Q: Let's start with the two chains. The target is a phosphate ABC transporter substrate-binding protein from Alteromonadales, possibly just one domain of it.
Target sequence: MKKLLILASALYLQAAFVQAEVVVIGNTSITSTLSASEVKNLFLGKRKSLPDGTKIAVIEQAKDSPVREAFHSKFTKKTQAQLSSYWTRLVFTGKGKMPEEVSNSEEIINMISTNPGLIGYIDSSEVTDGIVVLAK
The binder is a nanobody, and both chains are numbered sequentially.
Starting nanobody sequence: QVQLQESGGGLVQPGGSLRLSCTASESIDSGGRNGWYRQISGKERELVARIYSYTGRTDYSDSVKGRFTITRDNTKNTVYLQMNSLKRGDTAVYYCNARVFLEFEWDDIWGQGTQVTVSS

Folding the sequences together gives this model.
């Protein structure tokens, strides 16, 4: 039982870094995974369906969420400022609508588990039975 | 088409209480949320309170925290707003809202509004 007392400090550090690890999630009815390019296109509104033609809509985390920053750094390569400019232009020119924002991962999980057409993202530590991971 | 019907508005003195009700014409099981908004004369409609369908989590505007309580009764398809310690600044038309995911779109469903007037 090597480092149980000292491991408390290490566990705090690991938990903080795990909070930043994101996974893309969907309804259990989805049987395939998504590439990083496919995730990017869905969350930037360039696609509204999975590769098999299944229609979907994406859910965003709130703008101040560390999970949101980690997601976009990993998948869209956009900062929050770049993302804001991107959506402002699409909405202004009539070429897109901003995704629905939900500020709580538990709400996202519940929405996705009951709505096959919803895809979102959460911290990997929050994955539970009722949803599937589509990308890491 | 789902319709929302508000009731319970009226005239009340400062410090008084009212309970607003909002009944949906049918069950809404799409994983959305319900809310109460208000429109103070000459201003844009603003959020008062929100409740999420599955978790029951609630949000309140700062101006009503501690005074107003939103609840939902799924067996009656009804959302309530208990308004306590009412102030003259609470005078507004109050609107019930349901935000739902239907046919791969997010839509808002609104009631017609109910007037709340706080006056001595």
């Amino acid at each position: 039982m090597k480092k149980l007392l000292i491991l408390a400090s290490a566990l705090y550090l690991q938990a903080a870094f795990v909070q930043a690890e994101v996974v893309v999630i969907g309804n259990t009815s989805i049987t395939s995974t998504l590439s990083a390019s496919e995730v990017k296109n869905l969350f930037l509104g360039k696609r509204k369906s999975l590769p098999d033609g299944t229609k979907i809509a994406v859910i965003e985390q709130a703008k101040d969420s560390p999970v949101r920053e980690a997601f976009h750094s990993k998948f869209t390569k956009k900062t929050q400022a770049q993302l804001s400019s991107y959506w402002t232009r699409l909405v202004f020119t009539g070429k897109g609508k901003m995704p629905e924002e939900v500020s709580n991962s538990e709400e996202i999980i519940n929405m996705i588990s009951t709505n096959p057409g919803l895809i979102g993202y959460i911290d990997s530590s929050e994955v539970t039975d009722g949803i599937v991971v589509l990308a890491k | 088409q789902v319709q929302l019907q508000e009731s319970g508005g009226g005239l009340v003195q400062p410090g008084g209480s009212l309970r607003l009700s909002c009944t949906a014409s049918e069950s809404i099981d799409s994983g959305g949320r319900n809310g109460w908004y208000r429109q103070i004369s000459g201003k844009e409609r603003e959020l008062v309170a929100r409740i999420y369908s599955y978790t029951g989590r609630t949000d309140y505007s700062d101006s009503v925290k501690g005074r107003f309580t939103i609840t939902r009764d799924n067996t009656k398809n009804t959302v309530y707003l208990q308004m306590n310690s009412l102030k003259r600044g609470d005078t507004a038309v109050y609107y019930c809202n349901a935000r739902v995911f239907l046919e791969f779109e997010w839509d808002d469903i609104w009631g017609q509004g109910t007037q709340v007037t706080v006056s001595s």
Where do they meet?

A: Everything here, structures and outcomes alike, is computed by a structure prediction model; no assay has measured any of it. In the modelled complex, the target offers a helix with Glu106, Glu107, Asn110, Met111 and Thr114, a greasy patch of Ala57, Ile59 and Leu118, and loops carrying Lys55, Lys97, Glu100 and Ser103. The binder's Arg33 (CDR1) and Arg99 (CDR3) form salt bridges with target Glu100. Its CDR2 residues Tyr52, Tyr54, Thr55 and Arg57 line the helix and the loop before it, while Phe101, Phe104 and Trp106 of CDR3 cover the greasy patch and its rim.

Q: The first round changes CDR1. Is binding impaired by Gly32His?

A: Not at all; it's predicted to be enhanced, and His32 joins the baseline. Glycine has no side chain and makes no steady contact here. His32 hydrogen-bonds to target Glu100 and packs against Glu100 and Met111. A plausible reason is that a polar aromatic ring suits a spot with an acid beside a greasy residue.

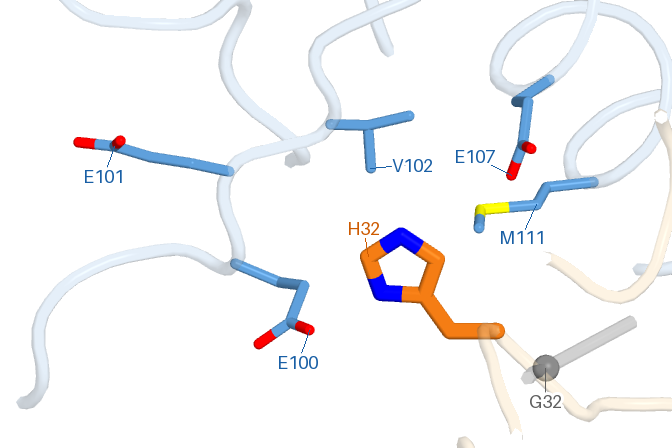
Gly32His in close-up, with the old side chain gray, the new one orange, and target residues Glu100, Glu101, Val102, Glu107 and Met111 blue. The close-ups each come from a single predicted structure, whose polar contacts are dashed; the description keeps to bonds found in a majority of the models.

Q: Next, a CDR3 mutation, Phe104Pro. If you have time, could you check for me whether it gives the target a stronger partner than the baseline?

A: No, a much weaker one, by prediction, so Phe104 stays. In the baseline its ring lies against target Lys55, Ile56 and Gly117. With Pro104 the model finds no placement it trusts, so there are no new contacts to read. Proline is smaller and stiffens the backbone, which may disturb the loop.

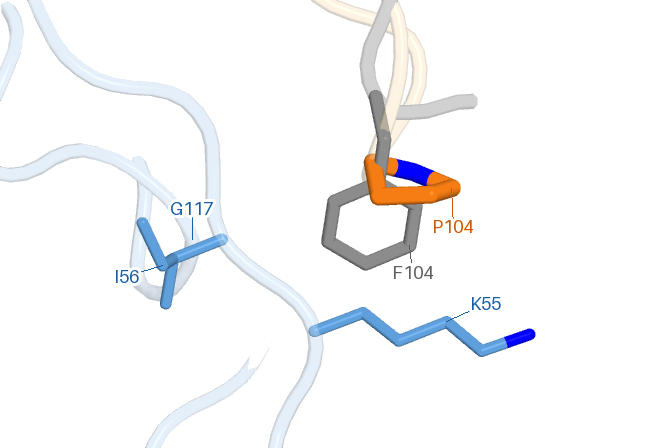
Phe104Pro beside target residues Lys55, Ile56 and Gly117.

Q: Now three together: Asp29Ser in CDR1, with Tyr52Ile and Tyr54Asn in CDR2. Do they strengthen the binding of the binder to the target?

A: No, predicted binding stays about the same, and the baseline is unchanged. Asp29 has only a marginal contact with target Thr114, and Ser29 has none. Ile52 still packs on Glu107, as Tyr52 does. Asn54 keeps Asn110 but loses Met111 and the hydrogen bond to Thr114. The loss at 54 may be tolerated or offset; the trio can't tell us which.

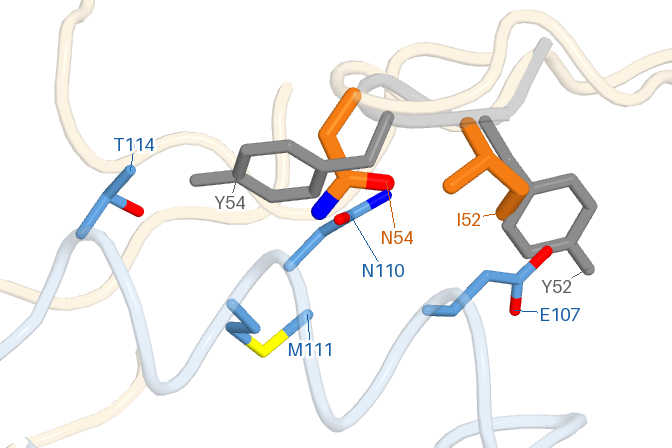
Tyr52Ile and Tyr54Asn, with target residues Glu107, Asn110, Met111 and Thr114.

Q: Back to CDR3 for Glu103Asn and Trp106Phe. Is binding impaired by this pair?

A: No, it's predicted to be enhanced, and both mutations enter the baseline. Residue 103 has no steady contact before or after. Phe106 still packs on target Glu100, Met111 and Leu118, though it gives up Ile59. Meanwhile Tyr54 and Thr55 gain backbone hydrogen bonds to Glu107. Perhaps the smaller aromatic ring lets the interface settle better, but the pair isn't separated, so neither mutation earns the credit alone.

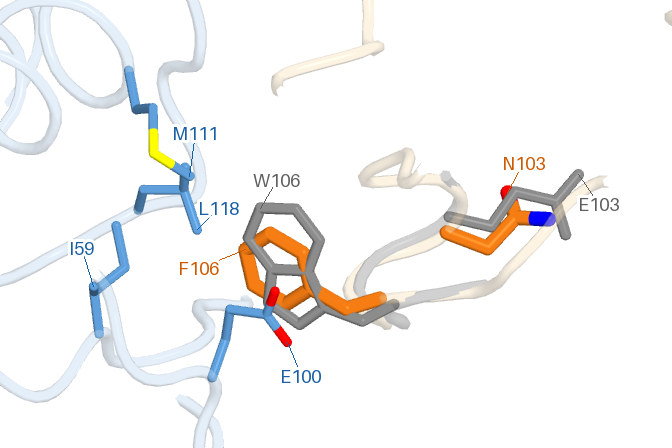
Glu103Asn and Trp106Phe, with target residues Ile59, Glu100, Met111 and Leu118.

Q: The next round combines Arg33Ser in CDR1, Ser53Glu in CDR2 and Glu105Asp in CDR3. Could you check whether that makes a stronger partner than the baseline?

A: No, a far weaker one is predicted, and the baseline stands. The binder shifts to a different pose. Ser33 loses the salt bridge to target Glu100, Glu53 forms one with Lys97, and Asp105 pairs with Lys63 where Glu105 had paired with Lys97. The rearranged charges may favor the other pose, but three mutations at once leave the culprit open.

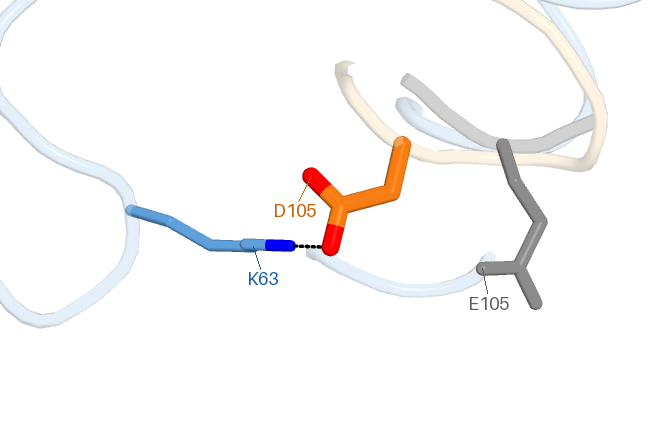
Glu105Asp near target Lys63, with the old binder laid onto the new pose.

Q: What about Tyr54His in CDR2 with Phe101Met and Phe104Asp in CDR3? Does the trio strengthen binding?

A: No, predicted binding gets far weaker, and nothing carries over. Tyr54 contacts the helix from Glu107 to Thr114, Phe101 packs on Ala57, Asn115, Gly117 and Leu118, and Phe104 covers Lys55, Ile56 and Gly117. The model can't place the variant reliably. Putting a charged aspartate where a greasy ring sat is a likely contributor, but this round doesn't isolate it.

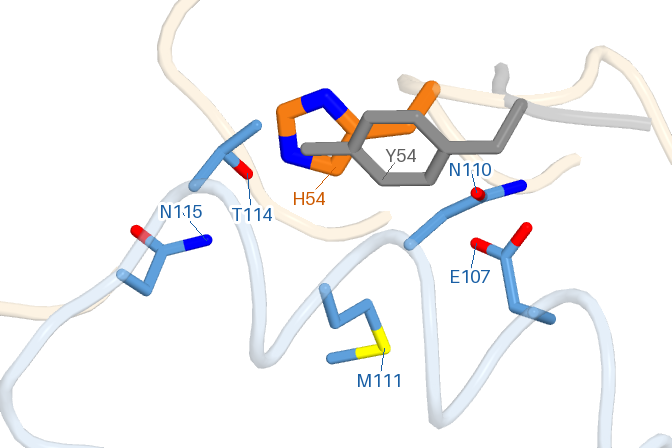
Tyr54His, with target residues Glu107, Asn110, Met111, Thr114 and Asn115.

Q: Position 104 again, this time alone: is binding impaired by Phe104Val?

A: No, it's predicted to be preserved at about the same level, though the baseline keeps Phe104. Val104 still packs on target Lys55 and Ile56, and only the Gly117 contact goes. Valine is smaller but still greasy, which probably explains why it is tolerated.

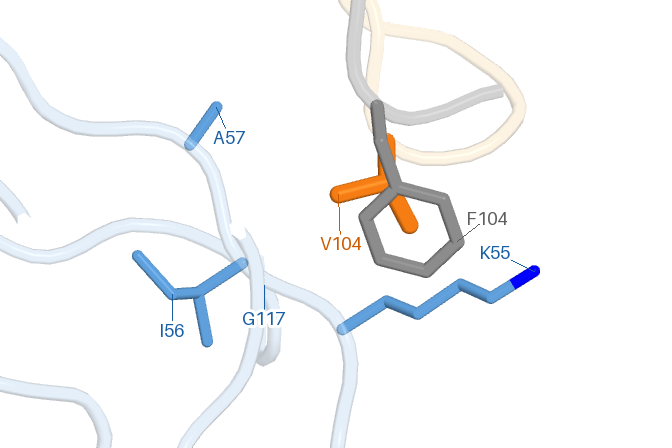
Phe104Val, with target residues Lys55, Ile56, Ala57 and Gly117.

Q: Two more in CDR3, Leu102Ile and Asp107Glu. Do they give the target a stronger partner than the baseline?

A: No, an equivalent one, as far as the model can tell, and the baseline stays put. Neither position has a steady target contact before or after. Both swaps also keep the chemical character, greasy for greasy and acid for acid, so a flat result is unsurprising.

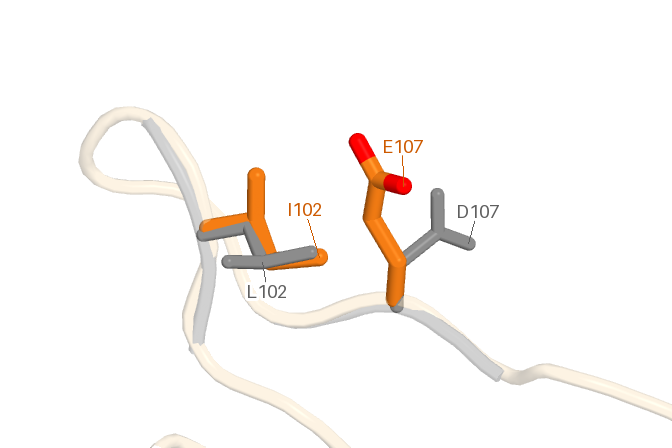
Leu102Ile and Asp107Glu, with no target residue close enough to be drawn.

Q: Now Tyr54His by itself. Does it strengthen the binding?

A: No, predicted binding gets weaker, and Tyr54 remains. His54 still packs on target Asn110 and Met111, but the contacts with Glu107 and the hydrogen bond to Thr114 disappear. Phe106 picks up Ile59, which doesn't appear to compensate. The smaller ring probably covers less of the helix. The drop is milder than that of the earlier trio containing this mutation, so His54 alone doesn't account for that collapse.

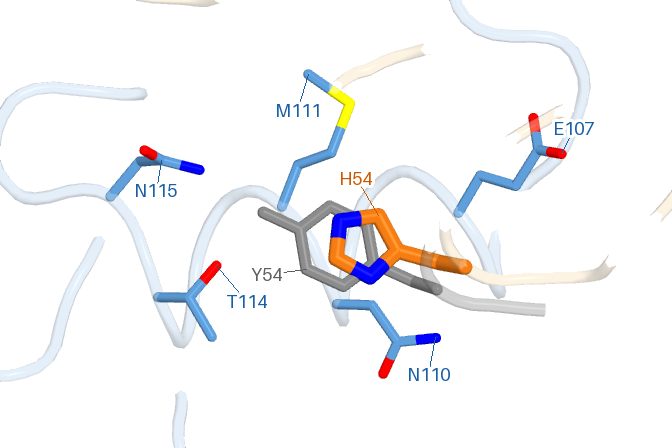
Tyr54His on its own, with target residues Glu107, Asn110, Met111, Thr114 and Asn115.

Q: Next come Arg57Gly in CDR2 and Phe101Leu and Phe106Leu in CDR3. Is binding impaired by these three?

A: Yes, severely impaired, according to the prediction, and all three are dropped. Arg57 hydrogen-bonds to target Ser103, Phe101 packs on Ala57, Asn115, Gly117 and Leu118, and Phe106 on Glu100, Met111 and Leu118. No trustworthy pose emerges for the variant. Leucine is greasy but lacks the flat ring, and glycine lacks any side chain; which loss matters most remains unknown.

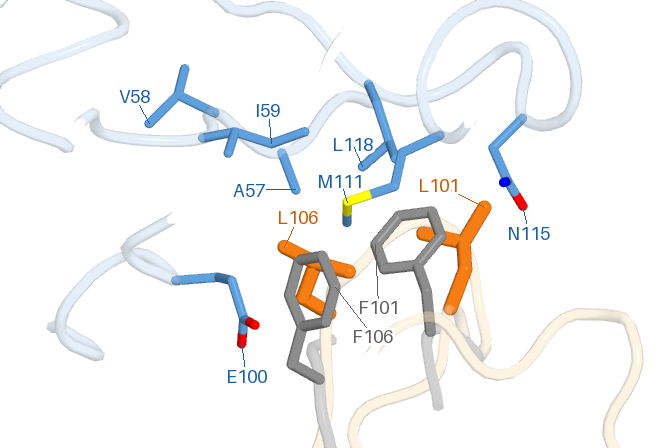
Phe101Leu and Phe106Leu, with target residues Ala57, Val58, Ile59, Glu100, Met111, Asn115 and Leu118.

Q: Thr55Leu in CDR2 and Arg99Tyr in CDR3: a stronger partner than the baseline, or not?

A: Not; a far weaker one is predicted, and the baseline holds. Thr55 packs on target Glu106 and Glu107 and hydrogen-bonds to Glu107, while Leu55 has no steady contact. Tyr99 still packs on and hydrogen-bonds to Glu100 but can't replace arginine's salt bridge. Tyr54 also loses several helix contacts. Both swaps remove chemistry suited to acidic partners, though their shares can't be divided.

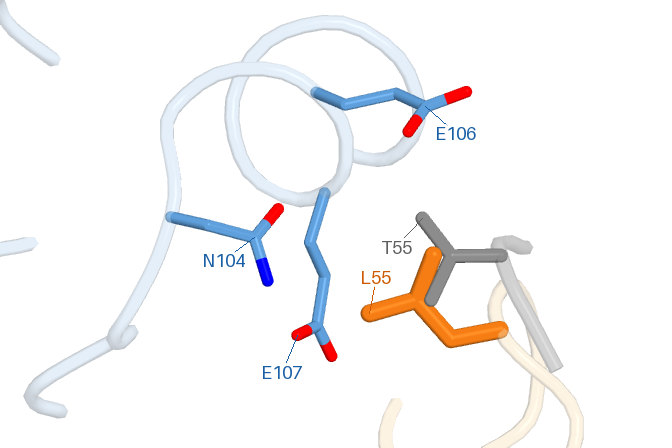
Thr55Leu, with target residues Asn104, Glu106 and Glu107.

Q: Does Tyr54Asn, now alone, strengthen the binding of the binder to the target?

A: No, binding is predicted to get weaker, and Tyr54 stays. Asn54 packs only on target Asn110, losing Glu107, Met111 and Thr114. Asparagine is small and has no ring to cover the helix. The earlier trio with Asn54 came out level, but against a baseline in which Tyr54 had no contact with Glu107, so there may be more to lose now.

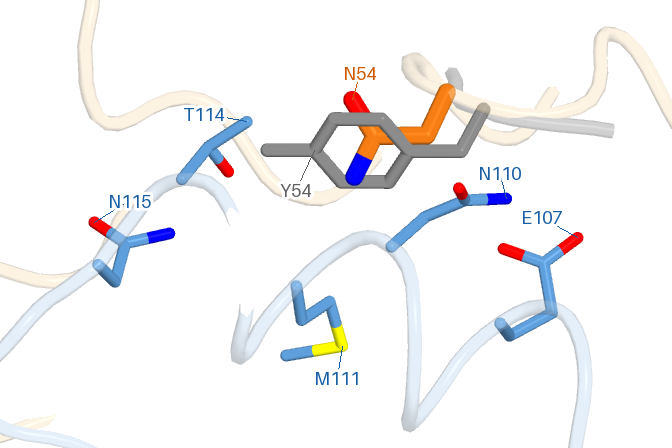
Tyr54Asn, with target residues Glu107, Asn110, Met111, Thr114 and Asn115.

Q: Staying in CDR2, is binding impaired by Thr55Arg with Arg57Ala?

A: Yes, impaired, by prediction, so neither is kept. Arg55 gains a salt bridge with target Glu106 but gives up Thr55's contacts with Glu107. Ala57 loses the hydrogen bond to Ser103, and Tyr54 drops its bond to Thr114. The added charge seems not to repay those losses, though the two mutations aren't separated.

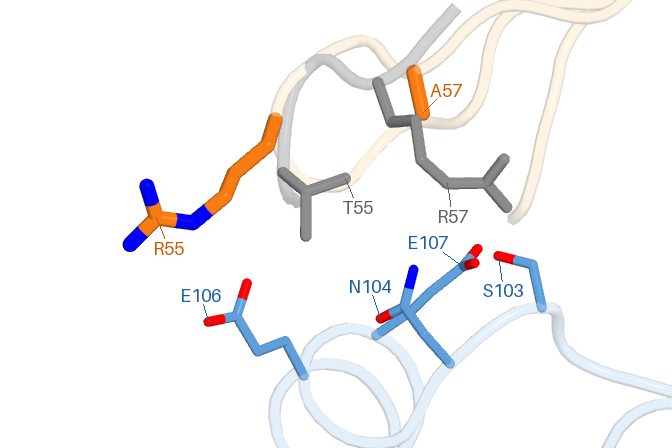
Thr55Arg and Arg57Ala, with target residues Ser103, Asn104, Glu106 and Glu107.

Q: Now Arg33Tyr and Asn34Val in CDR1, together with Tyr54His in CDR2. Do they make a stronger partner than the baseline?

A: Yes, a stronger partner is predicted, and all three join the baseline. Tyr33 merely grazes target Glu100, where Arg33 had a salt bridge, and residue 34 has no steady contact either way. His54 packs on Asn110 and Met111 and now has a backbone hydrogen bond to Asn110. Elsewhere, Arg57 gains a salt bridge with Glu107 and His32 reaches Val102. His54 alone was worse, so its company matters, perhaps through that new salt bridge; the contacts don't show which partner is responsible.

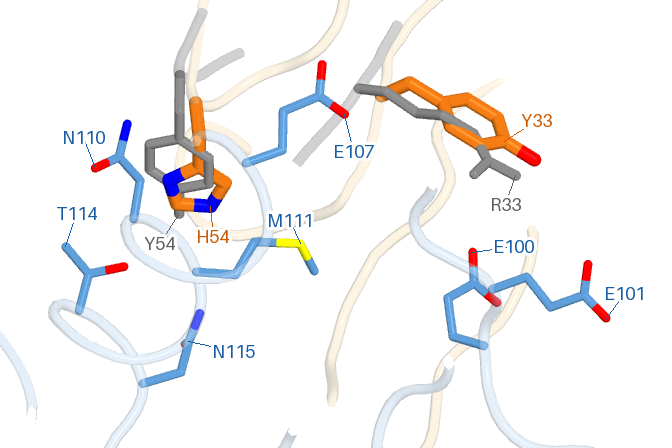
Arg33Tyr and Tyr54His, with target residues Glu100, Glu101, Glu107, Asn110, Met111, Thr114 and Asn115.

Q: On that new baseline, do Ser53Ile, Thr55Ser and Asp107Glu strengthen binding?

A: No, predicted binding stays about the same, and the baseline is unchanged. Ser55 keeps the hydrogen bond to target Glu107 and loses only the packing on Glu106, probably because serine retains threonine's hydroxyl. Position 53 makes no steady contact either way, and 107 loses a marginal one with Lys97. Ser30's backbone hydrogen bond to Asn115 also goes, without visible cost.

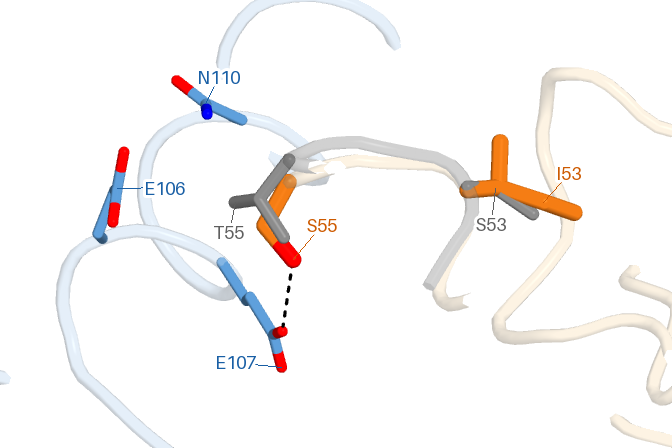
Ser53Ile and Thr55Ser, with target residues Glu106, Glu107 and Asn110.

Q: And is binding impaired by Ser30Leu in CDR1 with Phe106Lys in CDR3?

A: Yes, badly impaired, the model predicts, and the baseline survives. Phe106 packs on target Ile59, Glu100, Met111 and Leu118; for the variant, no dependable pose appears. Lysine could in principle meet Glu100, but its charge fits poorly among the greasy neighbors. Leu30 changes too, so the blame isn't settled.

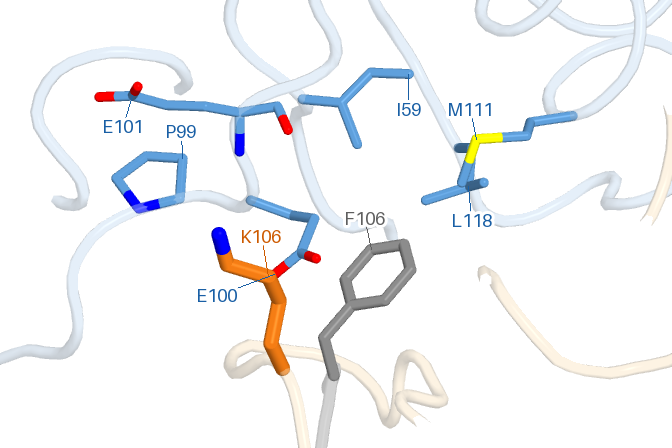
Phe106Lys laid onto the earlier design's pose, with target residues Ile59, Pro99, Glu100, Glu101, Met111 and Leu118.

Q: So which design is best overall?

A: The baseline that came out of the Arg33Tyr, Asn34Val and Tyr54His round. It also carries Gly32His, Glu103Asn and Trp106Phe, and is predicted to bind far better than the start, with a confidently modelled interface.
Best design sequence: QVQLQESGGGLVQPGGSLRLSCTASESIDSGHYVGWYRQISGKERELVARIYSHTGRTDYSDSVKGRFTITRDNTKNTVYLQMNSLKRGDTAVYYCNARVFLNFEFDDIWGQGTQVTVSS

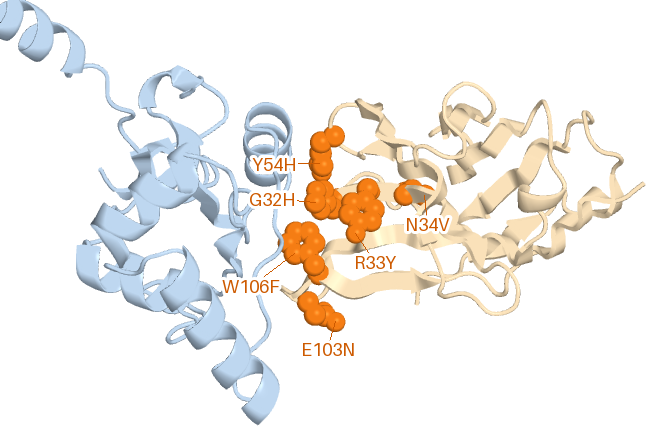
The whole final complex, with the target pale blue, the binder pale orange, and side chains that differ from the start as orange spheres.

Q: What does this target want from a binder?

A: The predictions favor greasy side chains in CDR3 facing the patch around Ala57, Ile59 and Leu118. Position 104 accepts phenylalanine or valine but not proline. Phenylalanine looks best kept at 101 and 106, although leucine, methionine and lysine there were tried only in combinations.

Around the target's acids, they favor His32 and Arg99 at Glu100, a small hydroxyl residue at 55 for Glu107, and arginine at 57. The evidence for 55, 57 and 99 comes from combined mutations. Glu105, facing Lys97, is also worth keeping, with the same caution. Arg33's salt bridge is dispensable in the right company.

Position 54 depends on context: tyrosine beats histidine or asparagine when changed alone, yet histidine works alongside Tyr33 and Val34. Positions 102 and 107 seem free to take similar residues. What to avoid, then, is proline at 104, and, more tentatively, charge in the greasy patch or the loss of several contact residues at once.